Q: What surface of the target does this nanobody cover?

A: The target is coenzyme PQQ synthesis protein D (PqqD) from Actinomycetota. The nanobody covers the edge of a beta strand and the helices beside it, mainly with its CDR2 loop. The structures and their effects on binding are all predictions from computer-built interfaces, not measurements.

Q: Here is the target: MSEGTGKSIRLRQGAVTWHEADGEVIALDLQSSDYLGVNPAGAALWTRLVDGATEAELIETLRSRYELDHERAAADVKSFLGEARTRGLLEE

And the starting nanobody: QLQLVESGGGLVQAGGSMRLSCAASGTISDYSVGWHRQAPGKQRELVAKISGFMTSYDDSVKGRFTISRDNTKNTVYLQMNSLKVEDTAVYYCAARDEDDEDKIYWGQGTQVTVSS

Predicted structure:
Amino acid sequence: MSEGTGKSIRLRQGAVTWHEADGEVIALDLQSSDYLGVNPAGAALWTRLVDGATEAELIETLRSRYELDHERAAADVKSFLGEARTRGLLEE
Amino acid sequence: QLQLVESGGGLVQAGGSMRLSCAASGTISDYSVGWHRQAPGKQRELVAKISGFMTSYDDSVKGRFTISRDNTKNTVYLQMNSLKVEDTAVYYCAARDEDDEDKIYWGQGTQVTVSS
């Protein structure tokens, strides 16, 4: 069974409130009251996580939008999800 | 061992703009990269951080400074707009391995001087 295939990943309810501005996401971490910015590549992934997406779907989002090869897109998704997990933004 | 080299500093008039670059000797996509600054007589402070496409800023620079990363060039940038005399400092780039906090790499710094 491939890791992450079929598993939906999504933003944890109550972790953050957010809006889009100029192709980016501006989010307020509701526990810390800190703001964080998400650049355009991350915003594309962020908006998928609102409704839920598998890791494979996130990878394809970057590949189609930025014409990246699979290995680069996978590394970028891993880094994005890692930071989101570190900040407690993802549903467990 | 990752090496970081800052560039782009110099003298600028208040209200002006400047872009700093932090070039890394290797892949930095798995690192948390931050810009820190140290003004004379003050402690070094984190002003901007980028990790996993996410950014955060110290309140003193929000809306004026923008951090970005180009992983194909292993370079992190700090765009500084609406500069104030209070922004005068040596600016340092730092990269922290997200899996090992003991692995923090620093550049040598670049001087930014904002004249009134």

Numbering runs sequentially along each chain, with no antibody scheme. What does G52N in the binder's CDR2 do?

A: Predicted affinity rises sharply, and this variant becomes the current lead. Gly52 only grazes the target's Ser79, Phe80 and Glu83, whereas Asn52 makes a backbone hydrogen bond to target Asn39. The binder also shifts: its Tyr57 pairs backbones with target Tyr35 and its Met54 reaches target Arg87, while its Phe53 gives up some packing. The gain may come from this longer pairing along the strand.

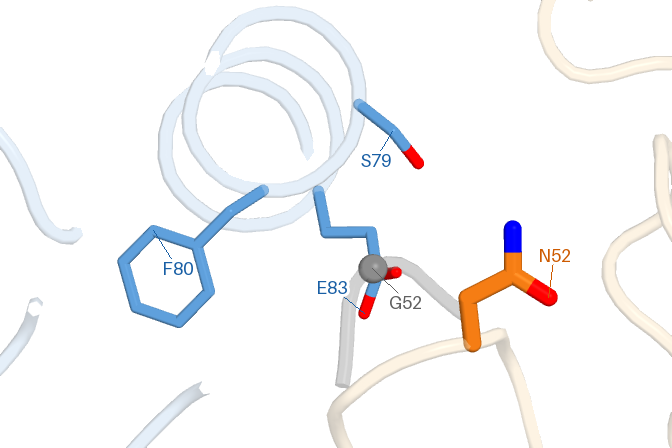
G52N near Ser79, Phe80 and Glu83, with the old residue gray, the new one orange and target residues blue. Here and below, any dashes link polar atoms that lie close in one sampled model; the text counts only contacts that most of the models share.

Q: Building on that, what about M54R+S56G+E98A+E101D?

A: It is predicted to be severely damaging, and no reliable pose emerges. In the current lead, Met54 lies against the target's Phe80, Ala84 and Leu89, and Ser56 hydrogen-bonds to target Arg87. Putting a charge in that greasy patch is a plausible cause, though the changes are not separated.

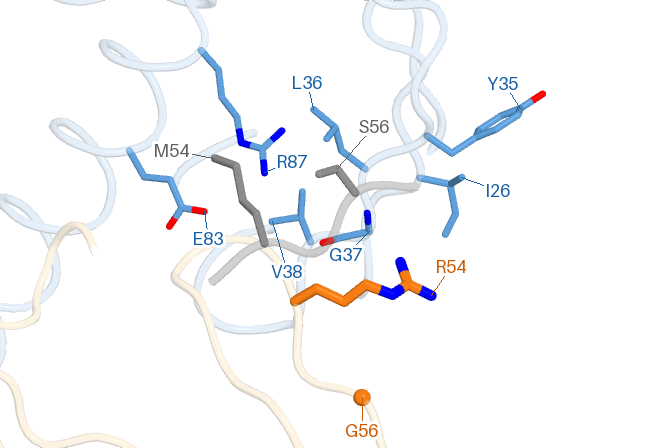
M54R and S56G, with target residues including Leu36, Val38, Glu83 and Arg87.

Q: How does F53D+M54I fare?

A: Predicted affinity falls steeply, leaving the binder's placement uncertain. Its Phe53 normally nestles among the target's Ala41, Gly42, Asp76, Ser79 and Phe80. Aspartate would remove the ring and bring negative charge near Asp76, which could explain the loss without telling us about Ile54.

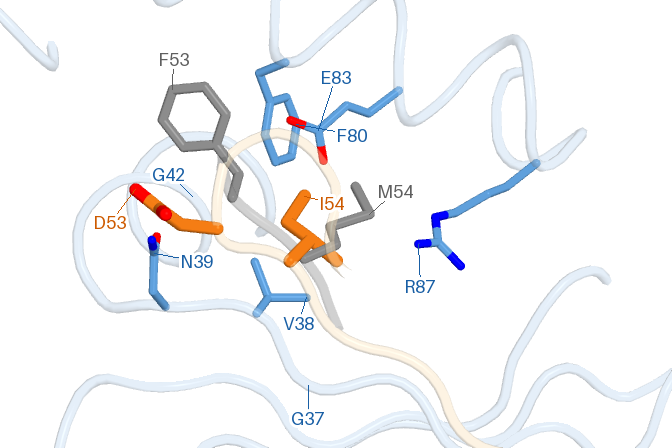
F53D+M54I laid onto the current lead's pose, near target Val38, Asn39, Gly42 and Phe80.

Q: And N52Q+F53V+T55D+Y57H, all in CDR2?

A: This set is predicted to be very damaging, with no dependable pose. In the current lead, Phe53, Thr55 and Tyr57 pair their backbones with the target's Asn39, Gly37 and Tyr35. Other side chains could keep those bonds in principle, but aspartate suits strands poorly and valine fills less space than phenylalanine, so either may contribute.

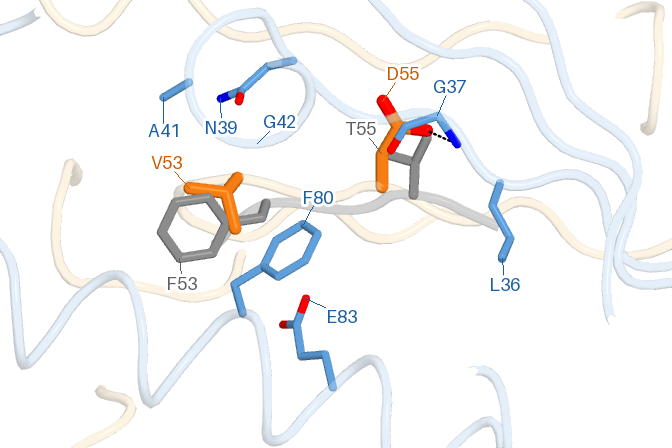
F53V and T55D beside target Gly37, Asn39, Ala41 and Phe80.

Q: What happens with S51H+F53R+Y57F+E98H?

A: There is a large fall in predicted affinity, and the complex cannot be modelled with confidence. The binder's Ser51 and Glu98, which hydrogen-bond to target Glu83 and Ser79 respectively, are both replaced, and a flexible, charged arginine takes the place of Phe53. Losing the ring is a likely factor, though not an isolated one.

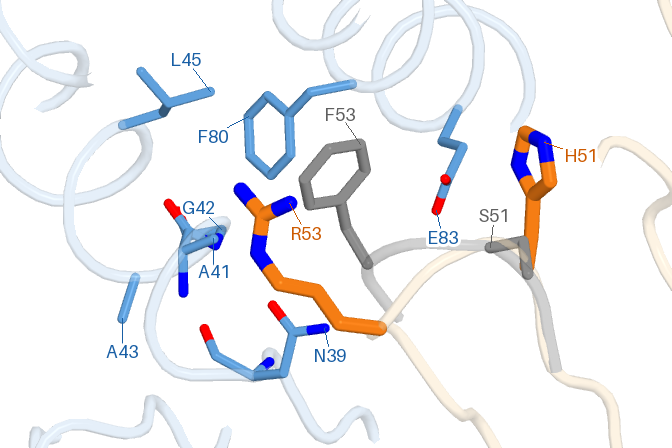
F53R and S51H overlaid on the current lead's pose, with target Asn39, Gly42, Phe80 and Glu83.

Q: What about K49Q+S51H+F53V+M54K?

A: It is predicted to be highly damaging and yields no trustworthy pose. Replacing the binder's Lys49 removes a positive charge near target Arg87, but Lys54 would introduce another, just as Val53 shrinks the neighboring hydrophobic contact. Any electrostatic relief is probably outweighed.

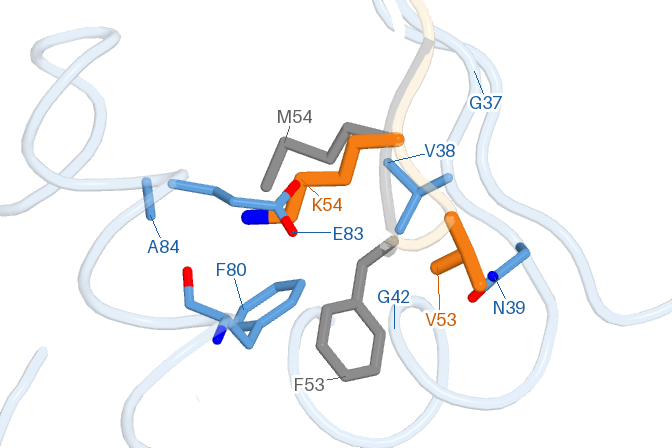
F53V and M54K placed on the current lead's pose, near target Val38, Phe80, Glu83 and Ala84.

Q: How about S51G+E98I, spanning CDR2 and CDR3?

A: Predicted affinity rises, and both changes are carried forward. Glu98 holds a negative charge close to target Glu83; Ile98 instead rests against the helix at target Gly82 and Glu83. Gly51 gives up serine's hydrogen bond to Glu83, and the binder's Met54 gains contact with target Leu36. Trading repulsion for packing is an appealing explanation, but the glycine may also help.

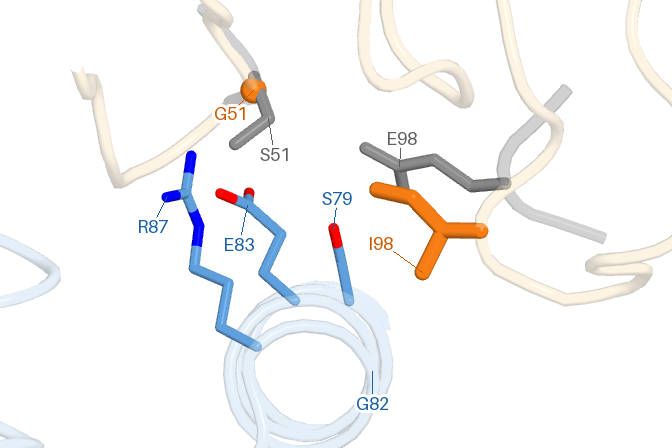
S51G+E98I with target Ser79, Gly82, Glu83 and Arg87.

Q: What does F53I do alone?

A: Predicted affinity falls a long way. Ile53 keeps the backbone pairing with target Asn39 and still touches Phe80, but loses the ring's contacts with target Ala41, Gly42 and Asp76. The binder's Asn52 also loses a hydrogen bond to target Ser79. Being hydrophobic seems insufficient here: the side chain apparently needs an aromatic ring's reach and shape.

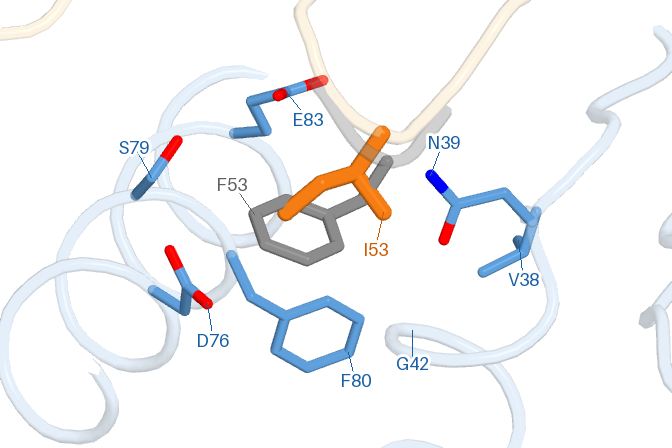
F53I among target Asn39, Gly42, Asp76, Ser79 and Phe80.

Q: And F53N+M54R?

A: The pair is predicted to be strongly damaging, with no convincing pose. The binder's Phe53 and Met54 both lean on target Phe80. Asparagine and arginine are costly to strip of water, so they probably make poor substitutes against that nonpolar surface.

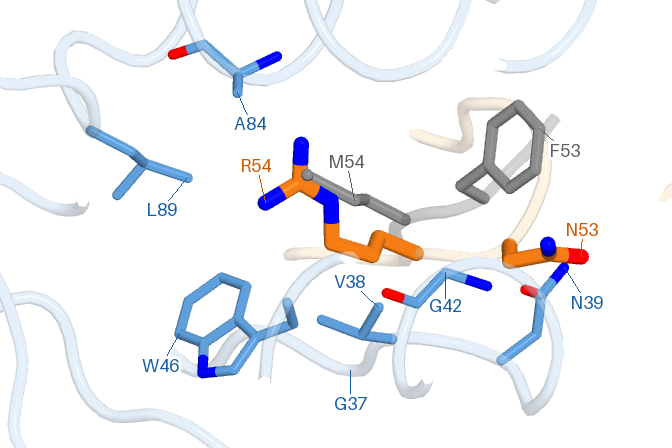
F53N+M54R laid onto the current lead's pose, with target Val38, Asn39, Ala84 and Leu89.

Q: What is the effect of N52F?

A: Predicted affinity falls. Phe52 retains the backbone hydrogen bonds to target Asn39 and Glu83, but cannot reproduce the bond from asparagine's side chain to target Ser79. The ring gains no packing in exchange, which likely accounts for the loss.

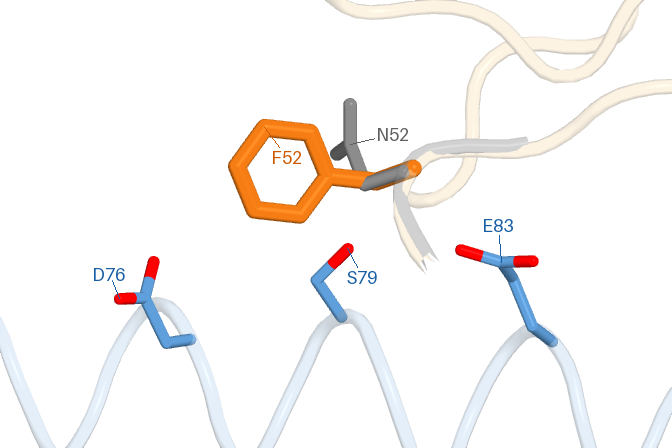
N52F beside target Asp76, Ser79 and Glu83.

Q: And S56Y, further along CDR2?

A: That change is predicted to be damaging. Ser56 touches target Leu36 and hydrogen-bonds to Arg87. Tyrosine bonds to target Asp34 instead and leans on Arg87, while the binder's Met54 loses its own contact with that arginine. The small hydroxyl side chain seems to fit this spot better.

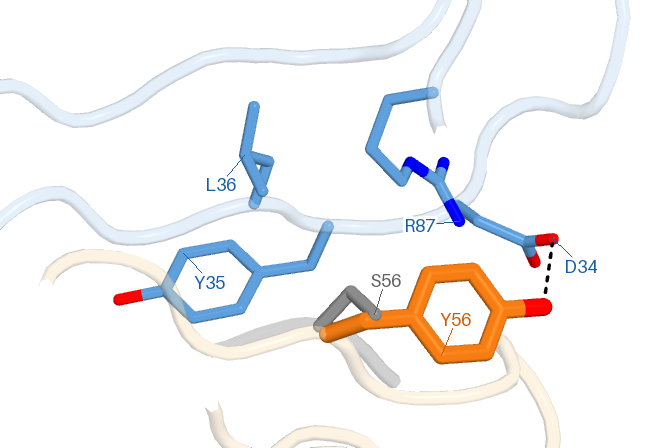
S56Y with target Asp34, Tyr35, Leu36 and Arg87.

Q: How does S32Q+D99Y, in CDR1 and CDR3, turn out?

A: It is predicted to be advantageous and becomes the current lead. Ser32 has no lasting contact, but the longer Gln32 reaches target Glu83 and hydrogen-bonds to Thr86. Tyr99 exchanges aspartate's salt bridge with target Lys78 for packing against Lys78 and Ser79. Broader coverage of the helix may explain the gain, though neither change can be credited alone.

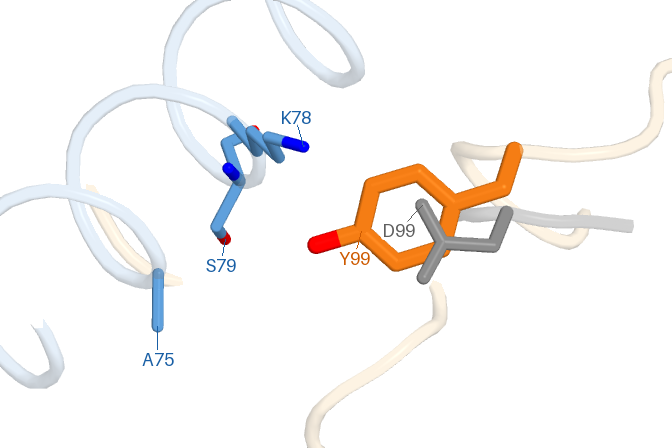
D99Y near target Ala75, Lys78 and Ser79.

Q: What about F53W+D58L?

A: It is predicted to be tolerated, with no clear gain, so the current lead stays. Trp53 keeps phenylalanine's contacts, including target Ala41, Gly42 and Asp76, and adds a hydrogen bond to Ser79. Leu58 removes a negative charge near target Asp34 but hardly touches it. This fits a preference for an aromatic ring at binder position 53, although the two effects could offset each other.

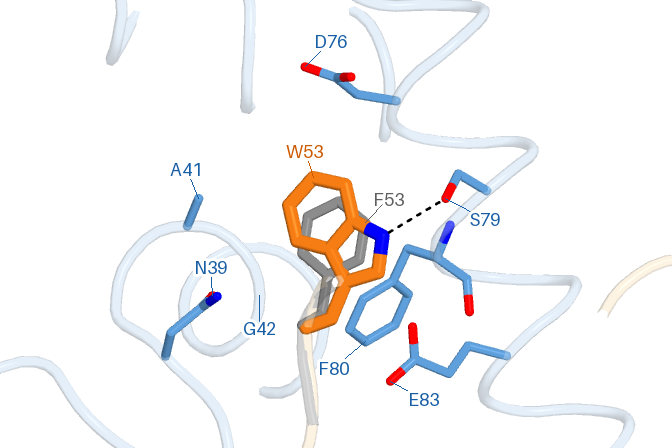
F53W among target Ala41, Gly42, Asp76, Ser79 and Phe80.

Q: What does S56Y+D97T give?

A: Predicted affinity falls sharply. Tyr56 again swaps the hydrogen bond to target Arg87 for one to Asp34, and Thr97 loses aspartate's glancing contact with target Thr86. Some contacts appear elsewhere, but the binder's Met54 parts from target Val38 and its Tyr99 from target Ser79. The drop exceeds that of S56Y alone, but the background differs too, so D97T may not be responsible.

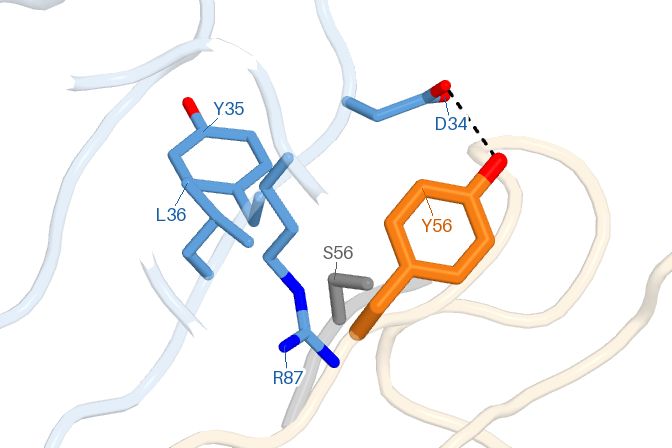
S56Y beside target Asp34, Tyr35, Leu36 and Arg87.

Q: And M54I by itself?

A: Predicted affinity holds about level, and the current lead is unchanged. Ile54 still packs against the target's Leu36, Val38, Phe80 and Arg87, losing Ala84 and Leu89 while adding a backbone hydrogen bond to Arg87. A branched hydrophobic residue apparently serves here, suggesting that aspartate is the main problem in F53D+M54I.

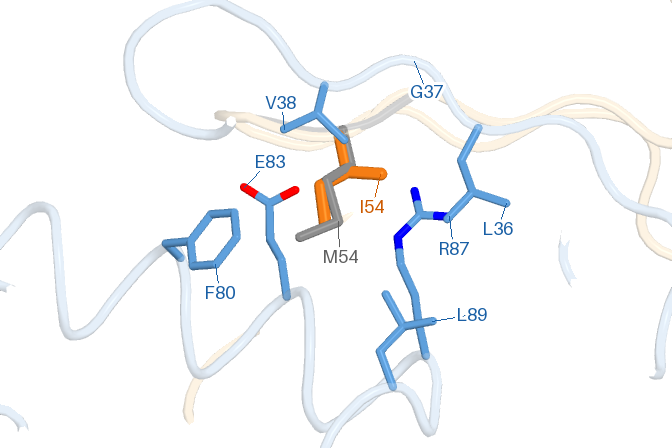
M54I with target Leu36, Val38, Phe80, Arg87 and Leu89.

Q: What about T55R next door?

A: It is predicted to be tolerated but is not carried forward. Arg55 keeps the backbone pairing with target Gly37 and adds a salt bridge to target Glu24. Surface salt bridges often yield little because water competes for both charges, so the backbone may matter most here.

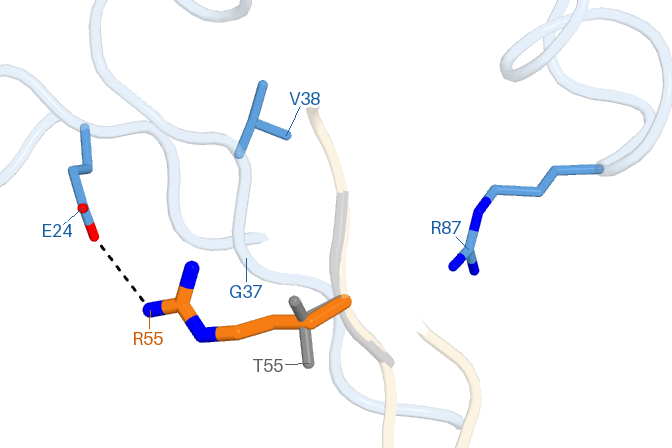
T55R near target Glu24, Gly37, Val38 and Arg87.

Q: How does F53I behave in the current lead, with Gln32 and Tyr99 present?

A: It is again predicted to be severely damaging. The backbone bonds survive, but isoleucine fails to reach target Ala41, Gly42 and Asp76, and now misses Ser79 too. Added contacts along the helix do not seem to make up for the missing ring.

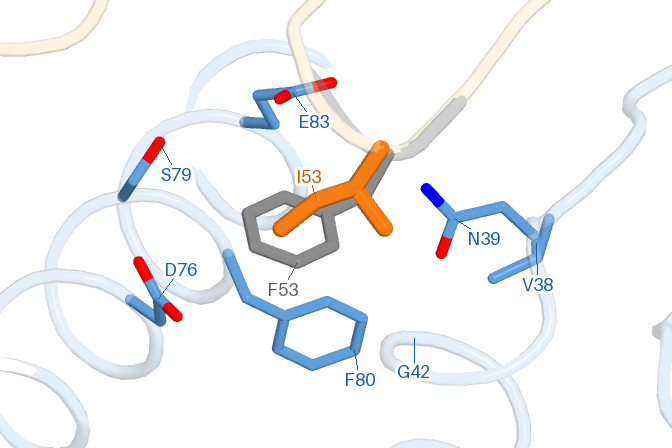
F53I with target Asn39, Gly42, Asp76, Ser79 and Phe80.

Q: What happens with M54I+T55I+Y99L+E101P?

A: Predicted affinity rises, making this the current lead. Ile54 packs as it does alone, and Ile55 preserves the pairing with target Gly37. Leu99 stays against target Lys78 but leaves Ser79, while Pro101 meets target Thr86, where glutamate has no stable contact. Since M54I alone is neutral, the gain probably involves the others, perhaps through proline's new contact or the strand preference of Ile55.

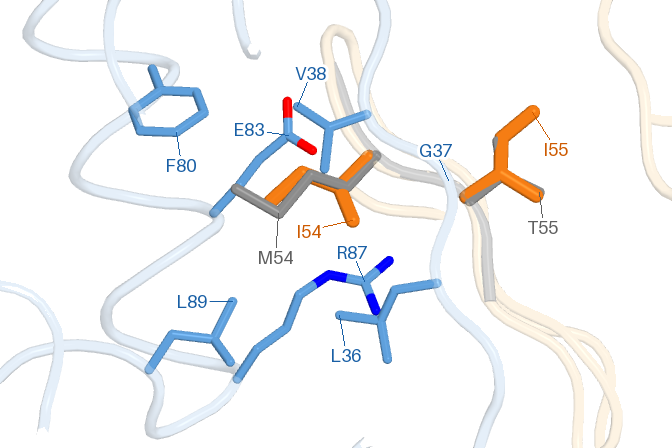
M54I and T55I beside target Leu36, Gly37, Val38, Phe80 and Arg87.

Q: And K49W+I54D?

A: Predicted affinity falls heavily, and no reliable pose remains. Lys49 lies against target Arg87 despite their like charges, and Ile54 covers target Leu36, Val38 and Phe80. Aspartate on that patch is a likely cause, in keeping with the other charged replacements there, although the bulky tryptophan may also interfere.

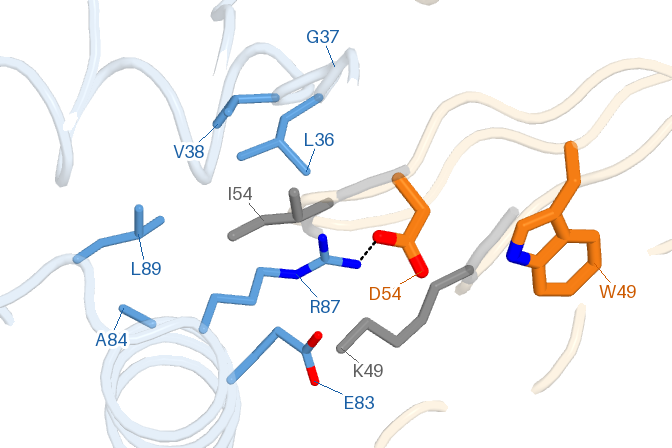
K49W+I54D with target Leu36, Val38, Ala84, Arg87 and Leu89.

Q: Which design is best overall?

A: It is the one carrying S32Q+S51G+G52N+M54I+T55I+E98I+D99L+E101P relative to the start. Its predicted affinity is far higher, and its interface is modelled with confidence.

Its sequence is: QLQLVESGGGLVQAGGSMRLSCAASGTISDYQVGWHRQAPGKQRELVAKIGNFIISYDDSVKGRFTISRDNTKNTVYLQMNSLKVEDTAVYYCAARDILDPDKIYWGQGTQVTVSS

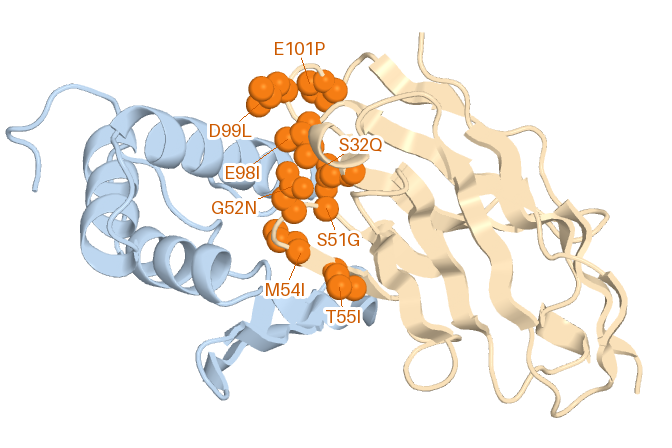
The final complex, with the target pale blue, the binder pale orange and side chains that differ from the start as orange spheres.

Q: So what does this target want from a binder?

A: The predictions favor a CDR2 that runs along the target's strand, with binder positions 53, 55 and 57 pairing backbones with target Asn39, Gly37 and Tyr35. On the binder, they favor a large aromatic at 53, methionine or isoleucine at 54, asparagine at 52 and serine at 56, while 55 accepts varied side chains.

Around that core, they favor covering the target helix from Lys78 to Arg87. The binder's Gln32, Ile98, Leu99 and Pro101 do so, though these, like Gly51, are supported only in combinations. The things to avoid are a nonaromatic residue at 53, bulky rings at 52 or 56 and, judging from combined changes, a charge of either sign at 54.